# An antibody Fv against an Ogr/Delta-type zinc finger

Target sequence: MSSTSNKTPCPHCETDCKTVKTKQISRVYREVTYACPKCGHIFVASISPVRTLAPSEMPHEDVRIPG

Starting binder: VH: QVQLVQSGSEVKKPGASVTVSCKASGYTSTVNVMHWVRQAPGQGLEWIGWILLHINLTNYGQKFEDRVSMTRETSISTAYMELRSLRSDDTAVYYCLTYLIPDRYDDDYWGQGTLVTVSS VL: DIQMTQSPSTLSASVGDRVTITCRASQTVGTNLAWYQQKPGKAPNILIYKASRLQNGVPARFSGGGSGTEFTLTISGLQPDDFATYYCQQEHSTPFTFGQGTKVEIK

Co-folded model of the target and the binder:
Amino acid sequence: MSSTSNKTPCPHCETDCKTVKTKQISRVYREVTYACPKCGHIFVASISPVRTLAPSEMPHEDVRIPG
Amino acid sequence: QVQLVQSGSEVKKPGASVTVSCKASGYTSTVNVMHWVRQAPGQGLEWIGWILLHINLTNYGQKFEDRVSMTRETSISTAYMELRSLRSDDTAVYYCLTYLIPDRYDDDYWGQGTLVTVSS
Amino acid sequence: DIQMTQSPSTLSASVGDRVTITCRASQTVGTNLAWYQQKPGKAPNILIYKASRLQNGVPARFSGGGSGTEFTLTISGLQPDDFATYYCQQEHSTPFTFGQGTKVEIK
Repeated sequence: MSSTSNKTPCPHCETDCKTVKTKQISRVYREVTYACPKCGHIFVASISPVRTLAPSEMPHEDVRIPG
Repeated sequence: QVQLVQSGSEVKKPGASVTVSCKASGYTSTVNVMHWVRQAPGQGLEWIGWILLHINLTNYGQKFEDRVSMTRETSISTAYMELRSLRSDDTAVYYCLTYLIPDRYDDDYWGQGTLVTVSS
Repeated sequence: DIQMTQSPSTLSASVGDRVTITCRASQTVGTNLAWYQQKPGKAPNILIYKASRLQNGVPARFSGGGSGTEFTLTISGLQPDDFATYYCQQEHSTPFTFGQGTKVEIK
């Protein structure tokens, strides 16, 4: 529950990664490229909503999220 | 095996710039990152920054951000660190180093060090 | 920036002694802590990585412990080759800061 819980650790060495770039693919999907400053690992992660827990009061027609 | 060989010692005047080179040999295709560290005489170690060799991405310690540049030559597996606007307290041995993680072991390889002396 | 504080700054010991050096981080570094040995005129050599893992080729008398903010390096049965300066370094987030060092001297 520390302030570092929102950091992306390197899969290999667990060092906090640097964000190299972010590519927005759609309203609900983006790719983030990370680089590890210790071991040099460069990888792409995807970020998307998994499910809705409560519906939006301002729905957008292009948004489709399970639940 | 990786070996890191640095350029020779340098004597500079305040206000000048210095560039230290670090050439990797051996299994150089496994060298993805180069770190730079310095040590003033009789003092401890200080991390300067790093360069990610494959995509030429750099990140520097805040203390050095305005005065340091790290670059590389991909065809020779050589990394460079330039430090500008030198002051007498920049006198130090400058090291390059890299990490390798073969078979889930951390290994580090250090260059031999480059003494940079800044005096008027 | 994460500050690393070592204690003691200097330690006098005899061959055969058990010595312990501590390293404290200003915020958690998990287990991303390394210990280095440095002899005069030479680059540092890594001893311990990931707080407790012994680097290949390092004698078993060296051991590391701790996590989060408190770490130790222990030398059990100090040998003449162990009189050197020791540094901790956090590798959790940049800048990868070092402790100020601990000099182990012959008593």

The target is a zinc finger Ogr/Delta-type domain-containing protein from Pseudomonadota, or possibly one domain of it. One side of the site offers a loop with acidic E14 and D16, followed by K18 and V20 on a strand. The other offers a loop with P37, K38 and C39, followed by G40 and I42.

Binder residues are marked VH or VL and numbered sequentially along each chain; unmarked residues belong to the target. Each trial mutates the parent sequence, meaning the best design so far. All structures and outcomes here are computational predictions, and none comes from an assay.

## Around target P37, K38 and I42

Does the VH I101M/VL F96V variant lose affinity for the target? Yes, predicted affinity falls, and the starting design stays. In the parent sequence, VH I101 rests against C39 and VL F96 against T15, P37 and K38. The variant has no reliable pose, so the lost aromatic ring is only a possible cause.

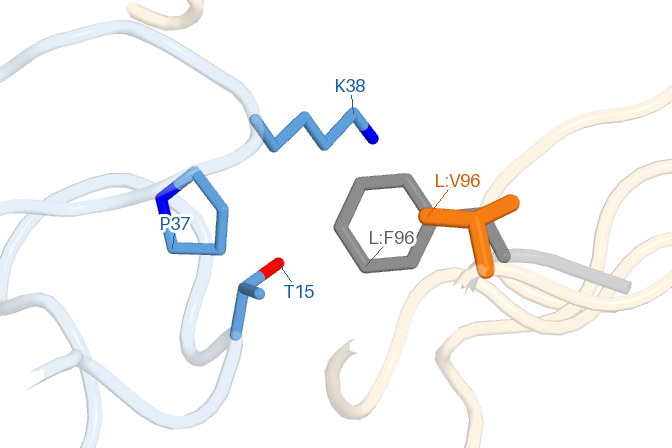
VL F96V, with the old side chain in gray, the new one in orange, and target T15, P37 and K38 in blue. Here and below, any dashes link polar atoms that lie close in one sampled model; some don't hold up in repeat predictions, and the text doesn't count them.

In which direction does VH V33Y/N59E shift affinity? Neither: it is likely unchanged, and the pair is not kept. The tyrosine lies against K38, C39 and G40, which valine only grazed, and hydrogen-bonds to the K38 backbone. The glutamate settles against K18. These added contacts bring no evident gain.

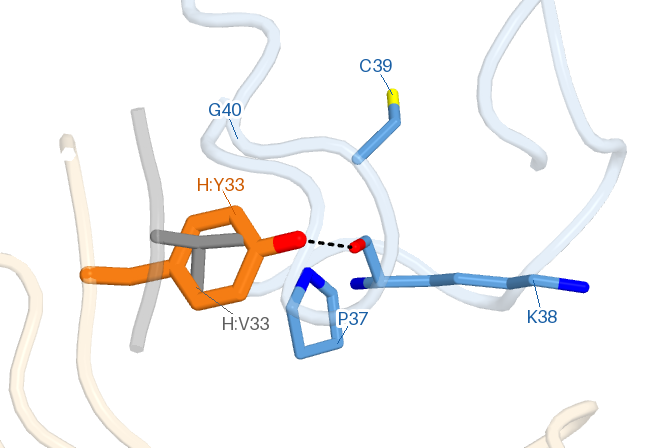
VH V33Y beside target P37, K38, C39 and G40.

True or false: VH D106Q/VL F96H strengthens binding? False; modelled binding weakens, and both mutations are dropped. The variant cannot be placed with confidence. It removes a charge that paired with K38 and puts a more polar ring where phenylalanine packed, and either change could be costly.

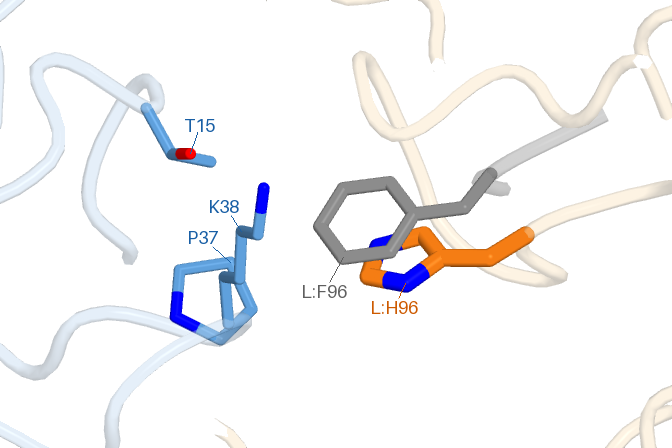
VL F96H beside target T15, P37 and K38.

Does VH L52R/VL S93G affect binding? It seems to: predicted binding weakens greatly, so the parent sequence stands. VH L52 lay against G40 and I42, while VL S93 only brushed D16. A long, charged arginine may suit that nonpolar patch poorly, though there is no dependable pose to show it.

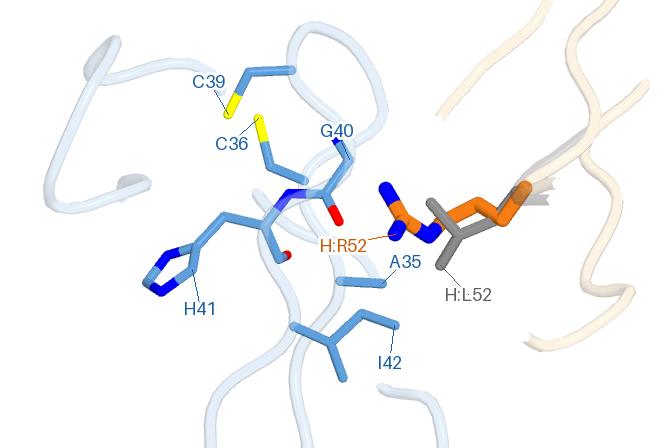
VH L52R laid onto the earlier design's pose, near target A35, G40 and I42.

Does VH I55M/D106S cost affinity? No, computed affinity is preserved, though the pair is not adopted. Methionine reaches V20 as well as I42, while serine gives up the salt bridge to K38. A gain may offset a loss, or both effects may be small.

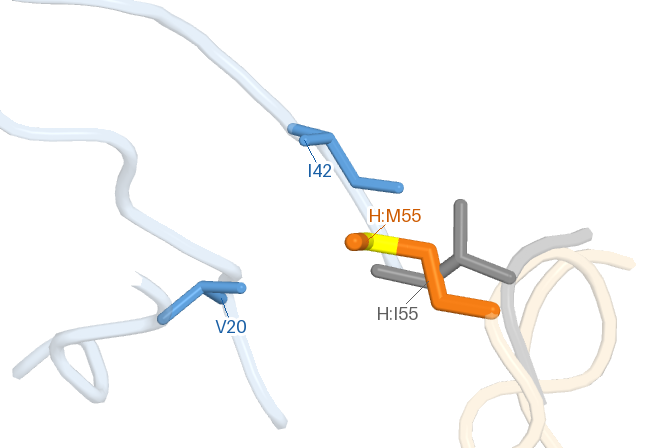
VH I55M beside target V20 and I42.

## The CDR3 loops of VL and VH

Which way does VL H92K move affinity? Upward; affinity likely rises, and this variant becomes the parent sequence. Lysine keeps histidine's packing and backbone hydrogen bond with D16. It adds a salt bridge to D16 and a hydrogen bond to the E14 backbone, suggesting that a flexible, positive side chain suits this acidic loop.

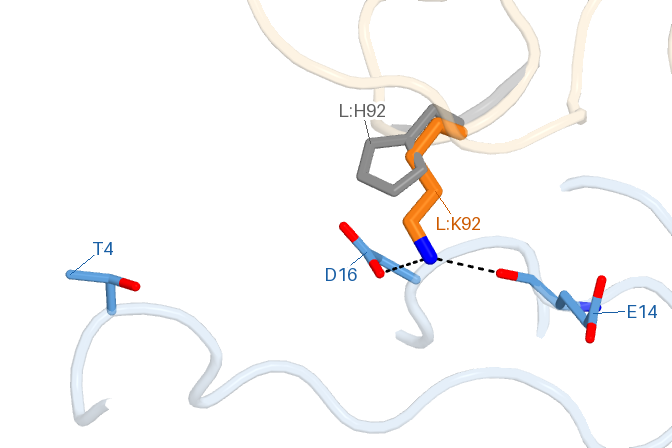
VL H92K with target T4, E14 and D16.

Is it true that VH Y105D strengthens binding? No, predicted binding is essentially unchanged, and the mutation is left behind. Tyrosine only skimmed target H12 and aspartate makes no lasting contact, as might be expected at the rim of an interface.

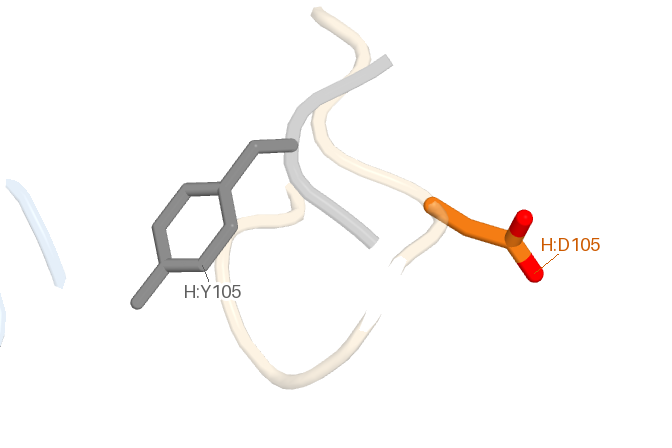
VH Y105D, with the old binder laid onto the new pose and no target residue near enough to draw.

Does VH P102S/VL F96V make a difference? It seems to: modelled binding is much weaker, and the pair is discarded. Neither residue at VH 102 holds a steady contact, whereas valine at VL 96 loses the packing on T15, P37 and K38. The missing ring is the likelier cause.

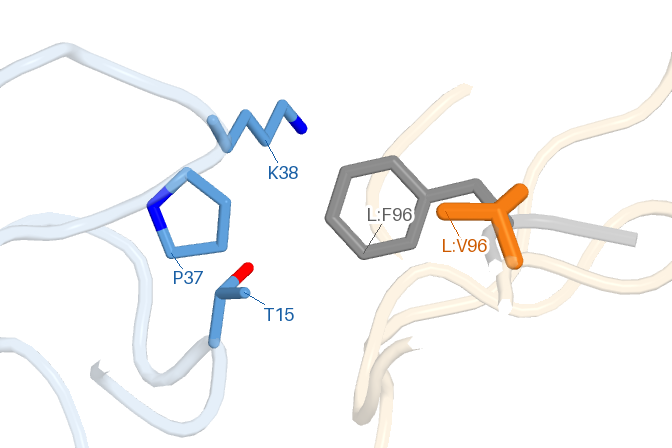
VL F96V with target T15, P37 and K38.

## The VH face over target K38 to I42

Does the VH V33T/H54T variant lose affinity? No, it is predicted to gain, and both mutations enter the parent sequence. Threonine is about the size of valine but has a hydroxyl, and at VH 33 it hydrogen-bonds to the K38 backbone. VH T54 comes lightly against I42, and VH N59 gains a hydrogen bond to K18. The two mutations' shares cannot be separated.

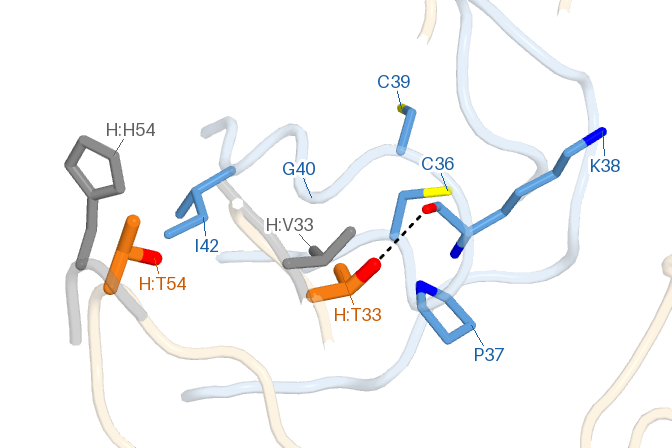
VH V33T/H54T beside target C36 through G40 and I42.

Where does VH L52R alone send affinity? Downward; it likely drops, so leucine stays. Arginine still lies against G40 and I42 and even hydrogen-bonds to the G40 backbone. However, VH I55 loses V20 and VH N59 loses its bond to K18, so fitting the charged group may disturb its neighbours.

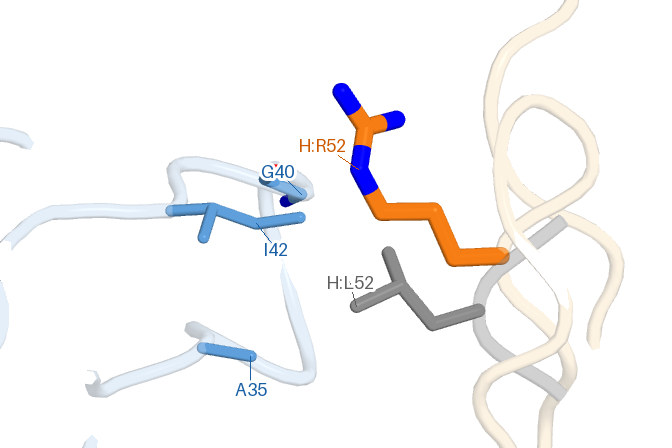
VH L52R with target A35, G40 and I42.

True or false: VH T33F/VL Q27L improves binding? False; computed binding gets weaker, and neither is kept. VL 27 has no steady target contact in either form. Phenylalanine covers K38, C39 and G40 but forfeits threonine's hydrogen bond, and VH L52 loses G40, which may reflect crowding.

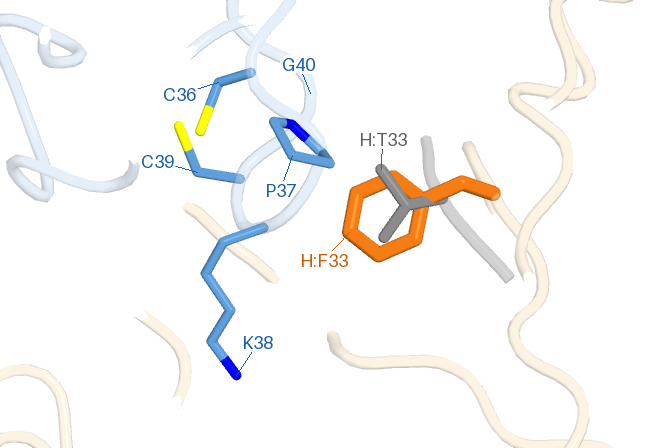
VH T33F beside target C36 through G40.

Does VH T33E/L57V alter binding? It seems to: predicted binding falls sharply, and the parent sequence holds. No trustworthy pose emerges. VH L57 only grazed V20 and A35, so suspicion falls on glutamate, which replaces a small hydrogen-bonding group with a longer, charged one beside the target backbone.

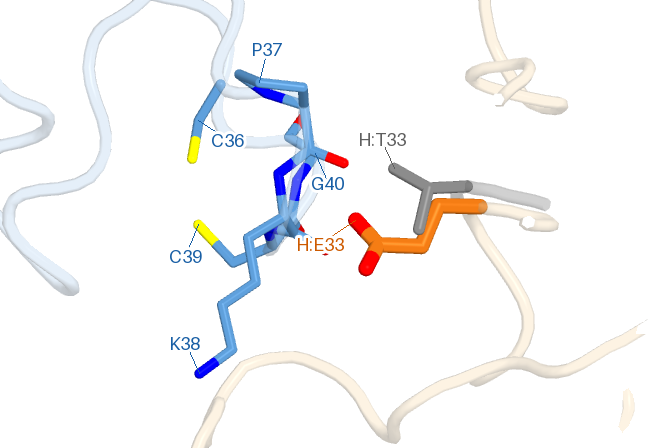
VH T33E laid onto the earlier design's pose, beside target C36 through G40.

## Where VH and VL meet the two target loops

Does VH D106E/VL F96Y give up affinity? Yes, modelled affinity is lost, and the pair is set aside. Glutamate preserves the salt bridge to K38. Tyrosine trades phenylalanine's packing for a hydrogen bond to T15, and VL K92 loses its bond to the E14 backbone. Even an added hydroxyl may unseat this ring.

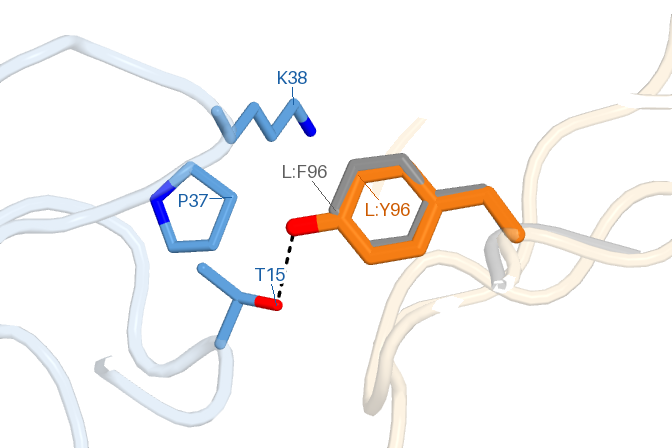
VL F96Y beside target T15, P37 and K38.

In which direction does VH T33W/VL K92N shift affinity? Far downward in the prediction, so both are rejected. The pose is too uncertain to read. Tryptophan may be too bulky where threonine met the K38 backbone, and neutral asparagine cannot form lysine's salt bridge to D16.

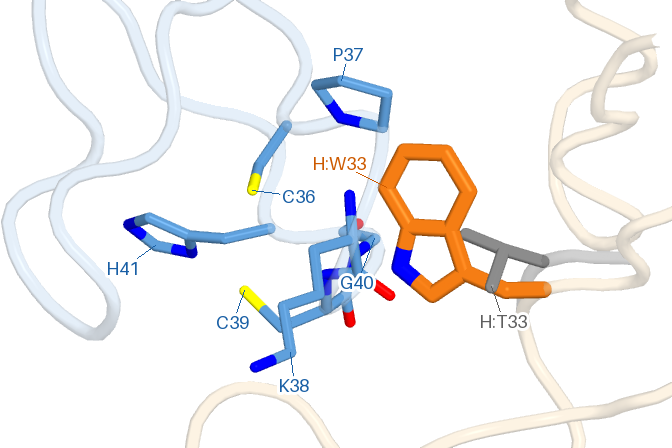
VH T33W laid onto the earlier design's pose, beside target C36 through H41.

Is it true that VH N32D/VL K50A tightens binding? No, predicted binding weakens, and the parent sequence is unchanged. VH 32 stays in glancing contact with C39 and G40. Alanine at VL 50 loses the salt bridge to E14 and the hydrogen bond to the C13 backbone, which is probably the larger cost.

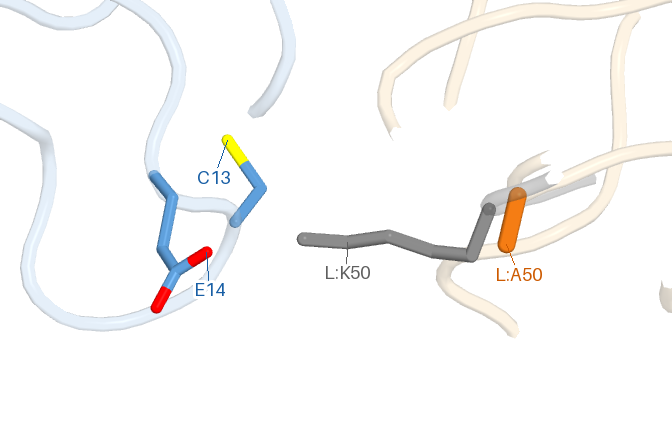
VL K50A with target C13 and E14.

Does VH L57V alone affect binding? It doesn't appear to in the model, and leucine is retained. Valine rests against K18 and V20, while VH N59 and VH I55 lose their contacts there. This tolerance points to VH T33E as the main problem in the earlier pairing.

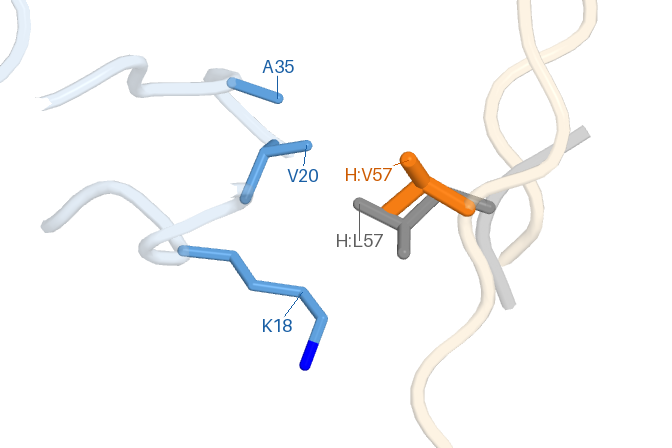
VH L57V with target K18, V20 and A35.

Does the VL K92H reversion lose affinity? Yes, computed affinity drops, so lysine remains. Histidine keeps the packing and backbone bond with D16 but lacks the salt bridge and the bond to the E14 backbone. This supports the idea that those contacts give lysine its advantage.

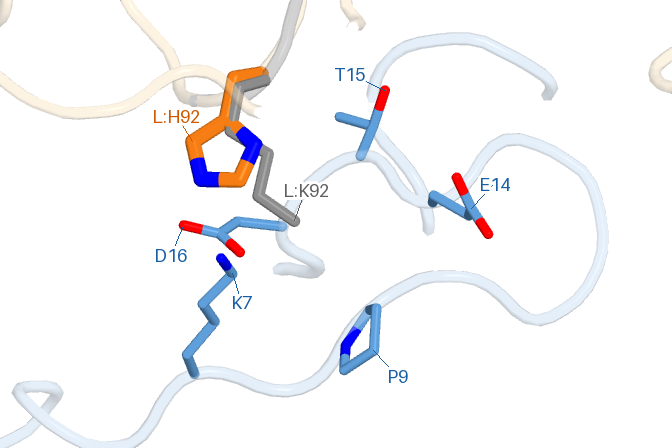
VL K92H near target E14, T15 and D16.

Which way does VH W50Y/VL E91D move affinity? Upward; it likely rises, and both are carried forward. Tyrosine stays against P37 but leaves K18, and aspartate keeps glutamate's contacts with T15 and K38. Nearby, VL N32 exchanges its bond to the E14 backbone for packing on E14 and a bond to T15. The smaller side chains may allow a closer fit, but the contacts do not clearly explain the gain.

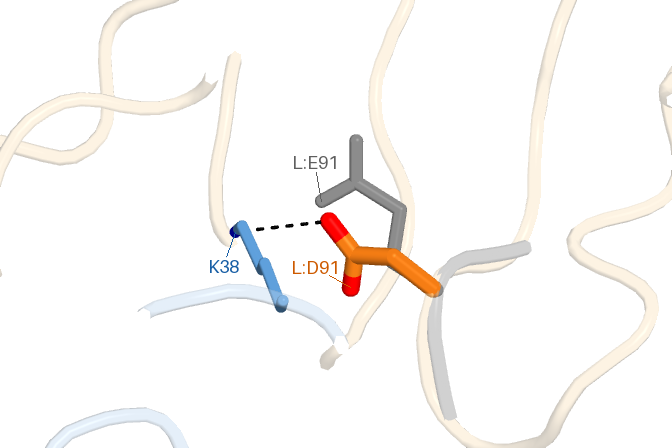
VL E91D beside target K38.

## The whole interface

The best design carries VH V33T/W50Y/H54T and VL E91D/H92K. It is predicted to bind far better than the starting design, with moderate confidence in the modelled interface.

Final binder: VH: QVQLVQSGSEVKKPGASVTVSCKASGYTSTVNTMHWVRQAPGQGLEWIGYILLTINLTNYGQKFEDRVSMTRETSISTAYMELRSLRSDDTAVYYCLTYLIPDRYDDDYWGQGTLVTVSS VL: DIQMTQSPSTLSASVGDRVTITCRASQTVGTNLAWYQQKPGKAPNILIYKASRLQNGVPARFSGGGSGTEFTLTISGLQPDDFATYYCQQDKSTPFTFGQGTKVEIK

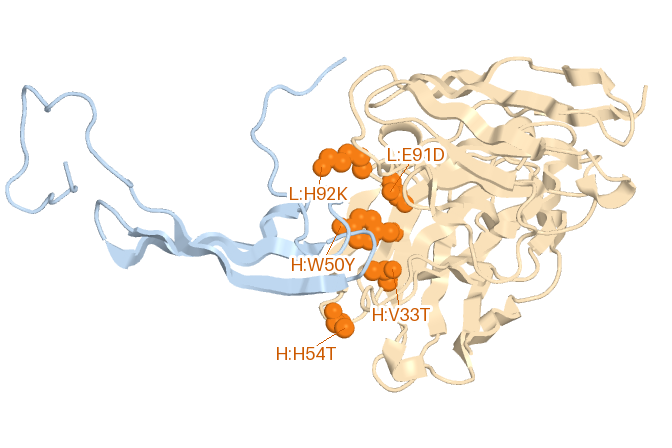
The final complex, with the target in pale blue, the binder in pale orange, and side chains that differ from the start as orange spheres.

What does this target want from a binder? Along its acidic loop, the predictions favor lysines at VL 50 and VL 92, paired with E14 and D16. Around P37 and K38, they favor aromatic packing from VL F96, VH Y50 and VH Y99, with VH T33 and VH H35 hydrogen-bonding to the backbone. Aspartates at VL 91 and VH 106 meet the charge of K38, although serine at VH 106 is tolerated alongside VH I55M. Nonpolar side chains at VH 52 and VH 55 cover G40, I42 and V20.

The predictions argue against arginine at VH 52 and histidine in place of VL K92. On evidence from paired mutations only, they also disfavor replacing VL F96, removing VL K50, or exchanging VH T33 for a bulky or acidic residue.